Fitting a helical minibinder to an NTF2-related export protein

How does a small helical protein cover a surface where greasy side chains lie among amides, charges and exposed backbone? Burying hydrocarbon is generally favorable, but a polar group stripped of its water needs a new partner. That was the problem posed by our target, an arthropod NTF2-related export protein.

The target sequence was: MTAPALNPQYDTIGKSFITQYYGFFDDVNQRGNLANFYNEEKSMMTFEGQQFLGRTKIMEKFQGLTFQKIQHLITATDCQPMFDGGIMIVVLGQLKTDDDPPHSFNQVFILKPIGDSFYLEHDIFRLALHHC

The starting minibinder was: MSPEERERYEERRERRYRRDWLTEGLENLTPAERANRELFRRQAAAALANPSPASAGFMRYLARLARGEIQ

Backbone model:
């Protein structure tokens, strides 16, 4: 059997992805480009405990969010390579919507190879609230 | 208000905040919020139908890095 190969560029790739992900998310004119990061059959997002399967449902959830402005301020990004060529990314940060106080959040992404590209197979988002 | 009462009040405010923008509560959008949602809806639809080369190319670029190809 061929031994799996860990990606030695996992940290560079993961951190570059995070910069681009939130750069698109925080710009209303580019937020729609997030669709290109998800796959219709293989992507799953859990957003505050609710599951959304596939690119279409995930983008519909983002469309339903009511803020006018949002900014993600990243305080830590941790990346780990996976034996299947994937990359696990854990984000800790604060987000600020409109004139509201900032809220801490954490988010987990799993990037997976597909063809000559990557996609998000998993995306888990939670606001960091006490007693949750 | 006691410190304990203040803490419970803040927890309820944060729960309403989360509910109002994350999961529910879309009925009474301001004009600015409505305009942003419409812009995002159009941009998301365009990306699904004909993705921007730059955004699709970014994920291919990351995959090229993963495969050890030189930029």
């Amino acid at each position: 059997m061929t031994a799996p190969a860990l990606n030695p560029q996992y940290d560079t790739i993961g951190k570059s992805f995070i910069t681009q992900y939130y750069g698109f998310f925080d710009d209303v004119n580019q937020r729609g480009n997030l669709a290109n990061f998800y796959n219709e059959e293989k992507s799953m997002m859990t957003f505050e405990g609710q599951q959304f399967l596939g690119r279409t449902k995930i983008m519909e959830k983002f469309q339903g969010l009511t803020f006018q402005k949002i900014q993600h301020l990243i305080t830590a990004t941790d990346c780990q390579p996976m034996f299947d060529g994937g990359i696990m990314i854990v984000v800790l940060g604060q987000l600020k919507t409109d004139d509201d106080p900032p809220h801490s959040f954490n988010q987990v992404f799993i990037l997976k190879p597909i063809g000559d590209s990557f996609y998000l197979e998993h995306d888990i988002f939670r606001l960091a609230l006490h007693h949750c | 208000m006691s410190p304990e009462e203040r803490e419970r009040y803040e927890e309820r405010r944060e729960r309403r905040y989360r509910r109002d923008w994350l999961t529910e509560g879309l009925e009474n959008l301001t004009p600015a919020e409505r305009a942003n949602r419409e812009l995002f809806r159009r941009q998301a639809a365009a990306a699904l139908a004909n993705p921007s080369p730059a955004s699709a190319g970014f994920m291919r670029y990351l995959a090229r890095l993963a495969r050890g190809e030189i930029q």

All structures and effects of replacements were computed by a predictive model, not measured. Each mutant was made from, and compared with, the current lead, meaning the best design up to that point.

The first mutant, Q43I with S55F and F58I, appeared highly detrimental to predicted binding. In binder helix 2, Q43 had hydrogen-bonded to the backbone of target N29. In helix 3, S55 had bonded to target N36, and F58 had rested against target F17, Q20 and F37. The mutant could not be placed reliably, so no single replacement could be blamed.

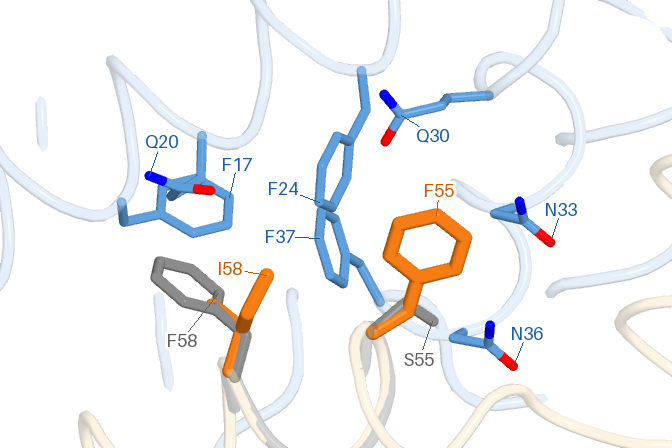
S55F and F58I are shown near target F17, F24, N36 and F37, with old side chains gray, new ones orange and target residues blue. Only one of the repeated predictions is pictured each time, with dashes for its possible hydrogen bonds; the discussion ignores those that don't recur across predictions.

According to the prediction, L62W made the binder far worse at holding the target. This helix 3 leucine had nestled against target I13, F17 and F118. With tryptophan, no trustworthy arrangement emerged, perhaps because its rigid rings were too large for that hydrophobic patch.

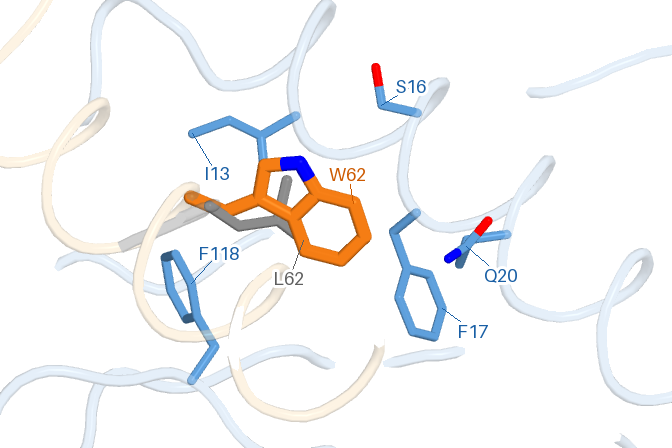
L62W is shown with target I13, F17 and F118.

A note on A44V: it greatly improved predicted affinity. Alanine in helix 2 had only grazed target G32 and M59, whereas valine settled against that methionine. The added methyl groups probably filled a gap and seated the helix better, since binder N36 and Q43 also gained hydrogen bonds to the backbone of target F67 and G32, respectively. This mutant became the current lead.

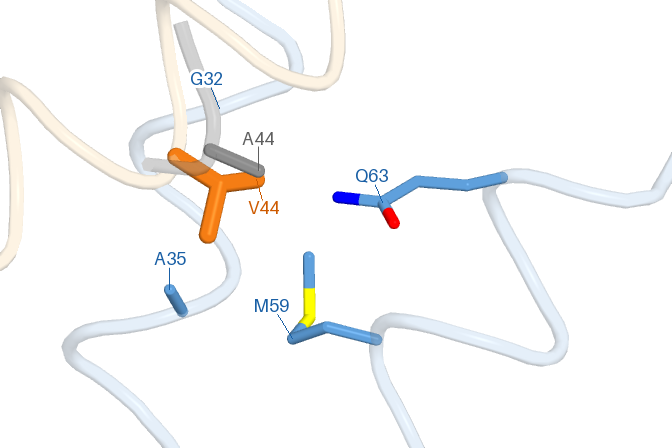
A44V is shown with target G32, A35 and M59.

For the modelled complex, the combination of R41A, A54R and S55E was a strongly affinity-reducing change. Binder R41 had leaned on target Q63, while A54 and S55 both lay against target F24. No dependable pose remained. Putting charges beside that aromatic ring may have been costly, although this mutant could not separate their effects.

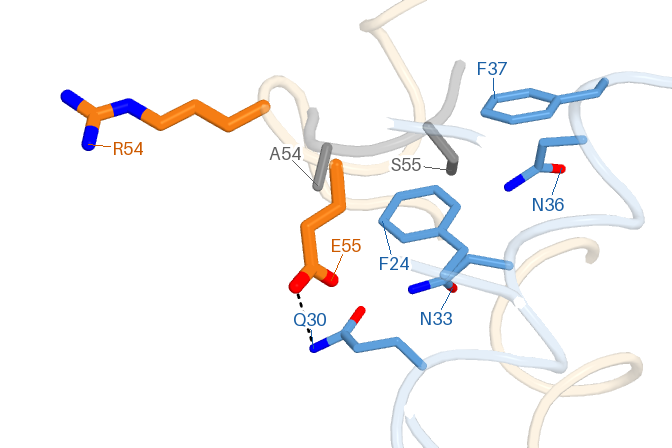
S55E and A54R are shown with target F24, N33 and N36.

Once the binder acquired M59V, the complex was expected to be much less stable. The helix 3 methionine had reached target F17, F37, F118 and Y119, of which valine kept only F37 and F118. Its short, branched side chain probably lacked the reach for this aromatic cluster, and valine is also less comfortable in a helix.

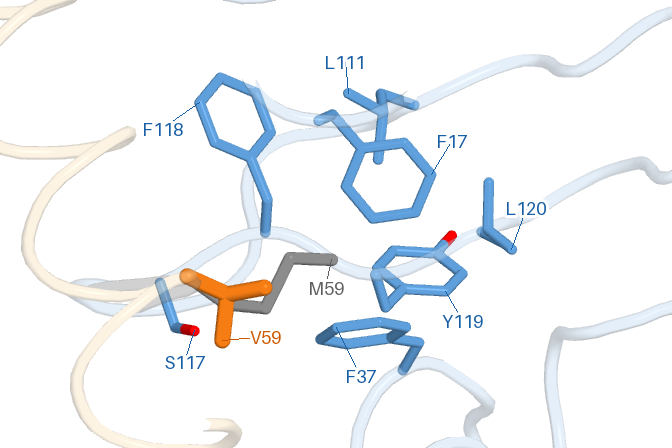
Binder M59V is shown with target F17, F37, F118 and Y119.

Together, L22V, A32T and F40N appeared detrimental to predicted binding. Binder F40, in helix 2, had lain across target R31, G32, M59, F62 and Q63. Asparagine instead hydrogen-bonded to target R31 and nearby backbone, and the binder shifted. Position 22 also lost target F47, and position 32 its bond to target Q68. The new polar contacts apparently did not repay these combined losses.

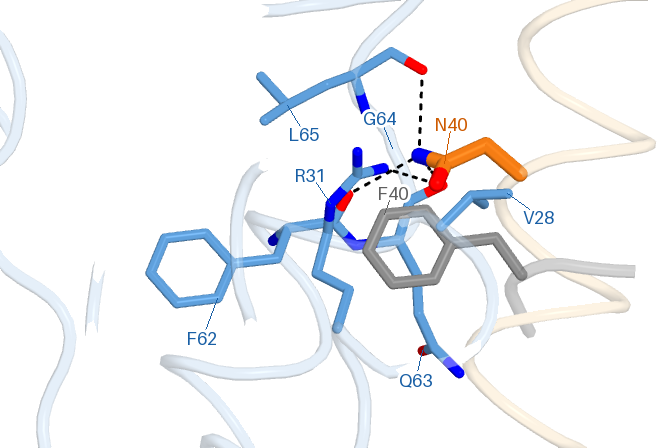
F40N is shown with target R31, F62, Q63 and L65, the old binder overlaid on the new pose.

According to the prediction, D20V, T23G and S55Q made the binder better at holding the target. In helix 1, D20 had lacked a steady partner, while valine met target F67 and formed a main-chain hydrogen bond with target T66. Loop position 23 stayed marginal. Glutamine at 55 reached target F37 but lost serine's bond to target N36. Binder R16 also gained a salt bridge to target D98, and Y17 a hydrogen bond to target E48. Covering aromatic surface plausibly helped, though the credit could not be divided. All three replacements joined A44V in the current lead.

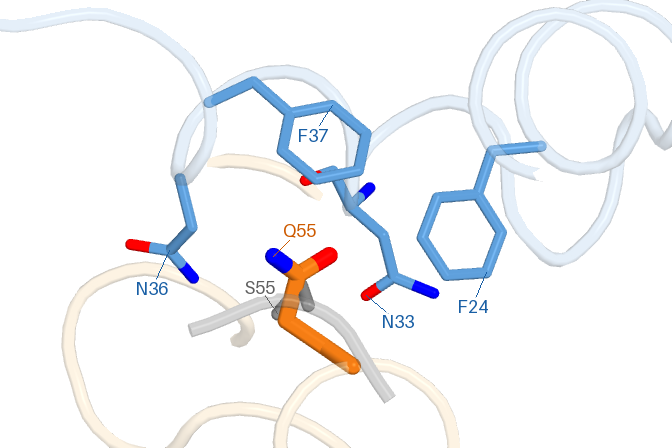
S55Q is shown with target F24, N33, N36 and F37.

As for R41A, A46E and A54R, they left predicted affinity about as it was. Alanine at 41 only brushed target Q63, and neither new charge found a lasting partner. Tolerance of R41A and A54R here cast suspicion on S55E in the earlier combination, albeit on a different lead.

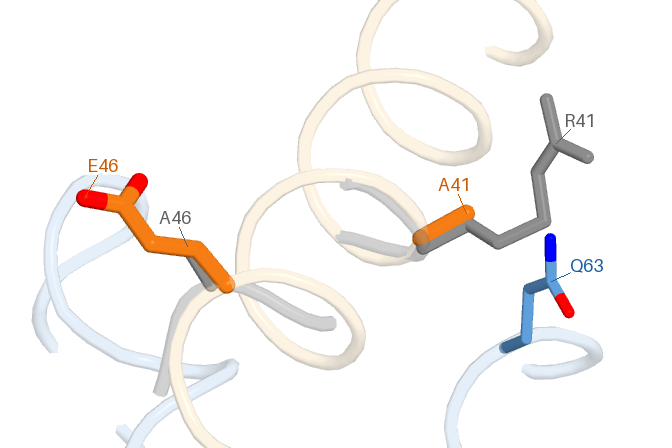
R41A and A46E are shown with target Q63.

In the modelled complex, the mutant carrying L22G, R41A and Y61H was roughly affinity-neutral. In the current lead, L22 merely skimmed target E48, Q50 and K61, and Y61 did the same at target T12 and S16, so there was probably little to lose. These replacements were not kept.

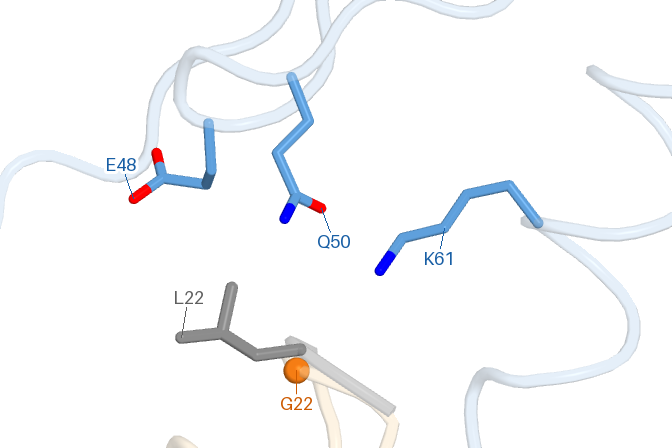
L22G is shown with target E48, Q50 and K61.

With Q43T in the binder, the complex was expected to be less stable. Glutamine had hydrogen-bonded to the backbone of target V28, N29, R31 and G32, whereas threonine simply rested against G32. The pose moved, and binder R16 lost its salt bridges to target D98 and D100. Although polar, threonine was presumably too short to stand in for the amide.

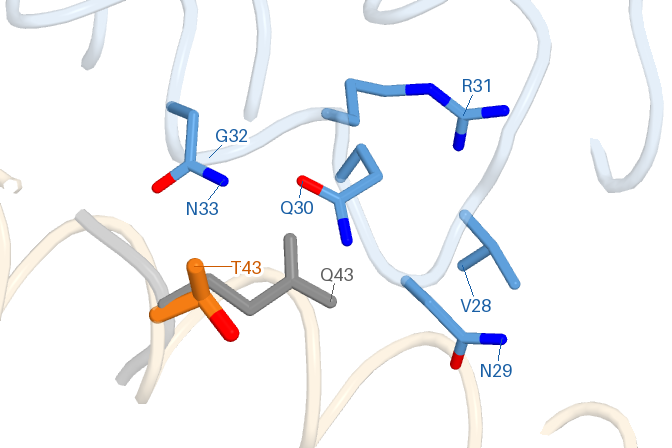
Q43T is shown with target V28, N29, R31 and G32.

R41A alone appeared inconsequential for predicted binding. Most of the arginine's contact with target Q63 disappeared, while binder R37 gained a backbone hydrogen bond with that residue. The long side chain seemed dispensable, but removing it brought no clear advantage, and the current lead stood.

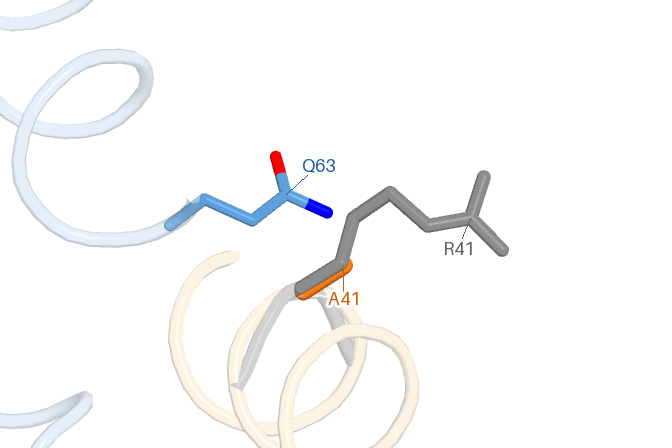
R41A is shown beside target Q63.

According to the prediction, W21V, L22Y and V44L left the binder far worse at holding the target. In helix 1, W21 had fitted among target F47, F67, L95, T97, F125 and L127, and valine retained only F47 and L127. The new tyrosine engaged target F47 and E48, while leucine at 44 kept target M59 but lost A35. Underfilling the tryptophan's pocket was a likely cost, although it was never tested alone.

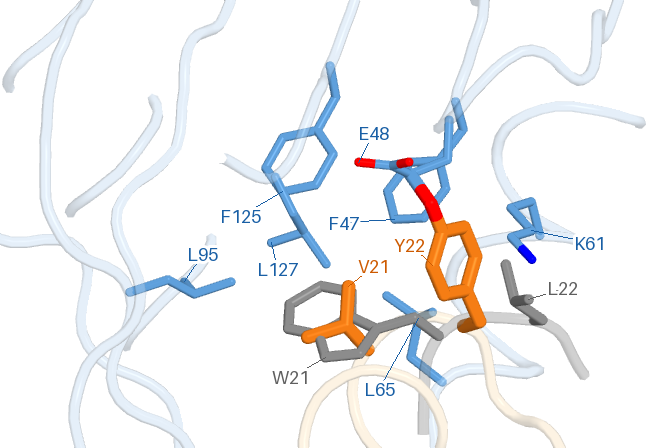
W21V and L22Y are shown with target F47, E48, L95, F125 and L127.

A note on R8A: it left predicted affinity essentially unchanged. Neither residue at this helix 1 position made a persistent contact with the target, which probably explained the indifference. The arginine stayed.

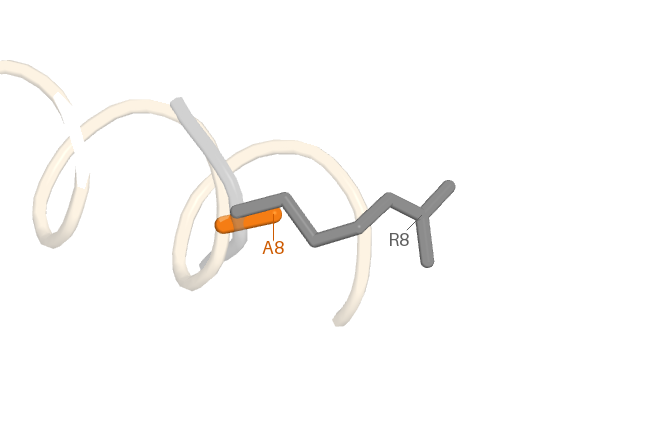
R8A is shown with no target residue near enough to draw.

For the computed complex, Q43Y was an affinity-reducing change. Tyrosine hydrogen-bonded to target N29 but gave up glutamine's network with the target backbone, and neighboring binder V44 lost target A35. Since both a smaller and a larger hydroxyl-bearing residue had fallen short, the site seemed to prefer a flexible amide that could donate and accept hydrogen bonds in several directions.

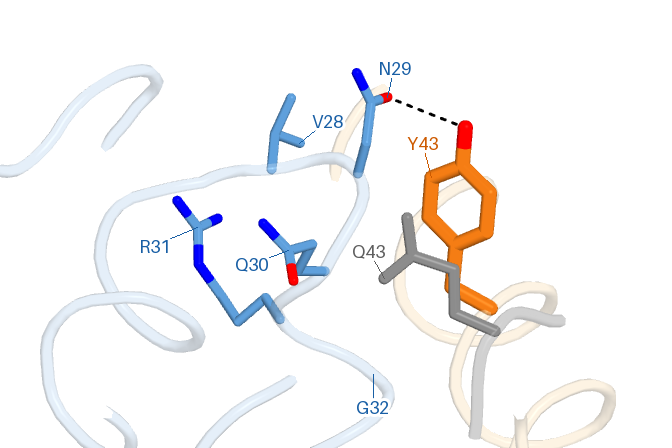
Q43Y is shown with target V28, N29, R31 and G32.

When the binder acquired L39T, L65Y and A66M, the complex was expected to be about as stable as before. Position 39 had hardly been involved. In helix 3, tyrosine lay against target Q9 and I13, and methionine extended beyond target F118 to I13, L111, K112 and P113. However, binder Q55 lost target N36 and F37, and F58 lost target F17. Gains and losses may have cancelled, and the mutant was set aside.

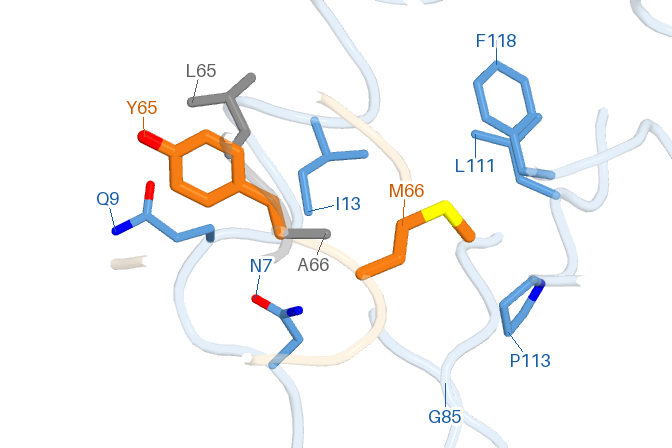
A66M and L65Y are shown with target Q9, I13, L111, P113 and F118.

G23N appeared to matter little for predicted binding. The loop glycine had scarcely reached target K61 and G64, while asparagine contacted both and hydrogen-bonded to K61. Such a bond may only replace one with water, and the glycine was retained.

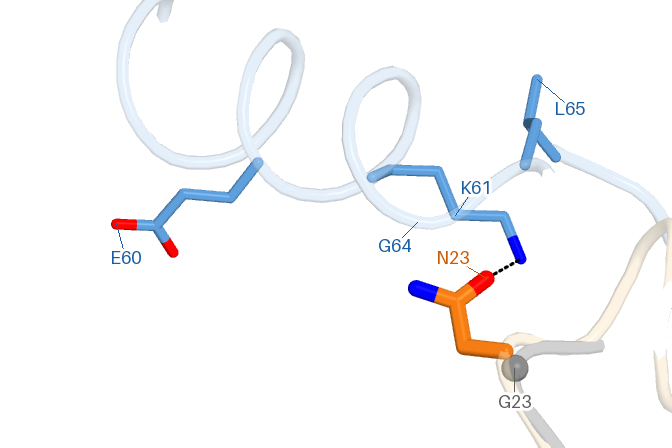
G23N is shown with target K61 and G64.

According to the prediction, L26W, L39S and F40E made the binder much worse at holding the target. Loop position 26 still touched target G64, and position 39 had little contact to surrender. Glutamate at 40 formed a salt bridge with target R31 but abandoned the ring's contacts with target G32, M59, F62 and Q63. As with F40N, losing nonpolar coverage was a plausible cause, though both came with other replacements.

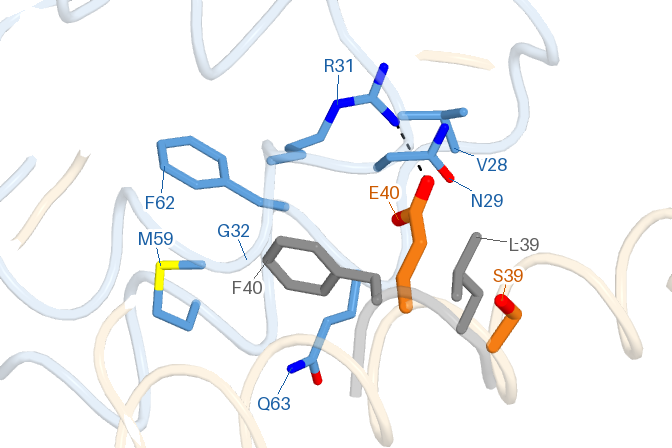
F40E and L39S are shown with target V28, R31, M59 and F62.

The best design overall therefore carried D20V, T23G, A44V and S55Q. It was predicted to bind far better than the start, with a confidently modelled interface.

Its sequence was: MSPEERERYEERRERRYRRVWLGEGLENLTPAERANRELFRRQVAAALANPSPAQAGFMRYLARLARGEIQ

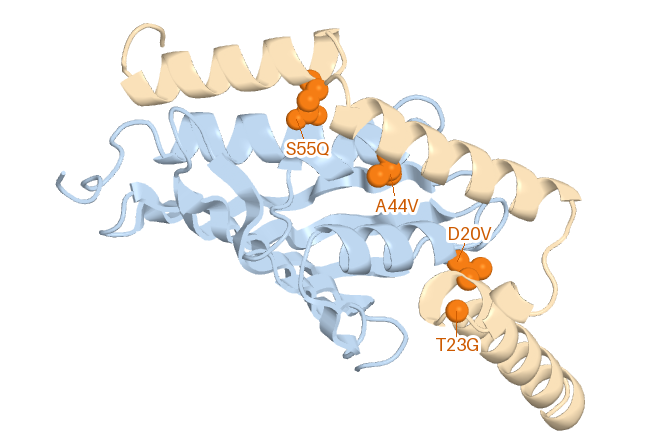
The whole final complex is shown with the target pale blue, the binder pale orange and side chains that differ from the start as orange spheres.

So what did this target want? The predictions favored fitted hydrophobic side chains on all three binder helices. Single replacements supported valine at 44 against target M59, a long methionine at 59 near target F37, and leucine rather than tryptophan at 62 against target I13 and F118. Combined replacements suggested, less directly, keeping aromatic rings at 21, 40 and 58, valine at 20 beside target F67, and a neutral polar residue at 55. The clearest polar preference was glutamine at 43, bonding to the target backbone between V28 and G32.

The predictions argued against shrinking those anchors, overfilling their sites, or exchanging broad nonpolar contact for a charge or hydrogen bonds. Binder positions 8, 23 and 41 tolerated change, and extra contacts around the edges brought no evident gain in predicted affinity.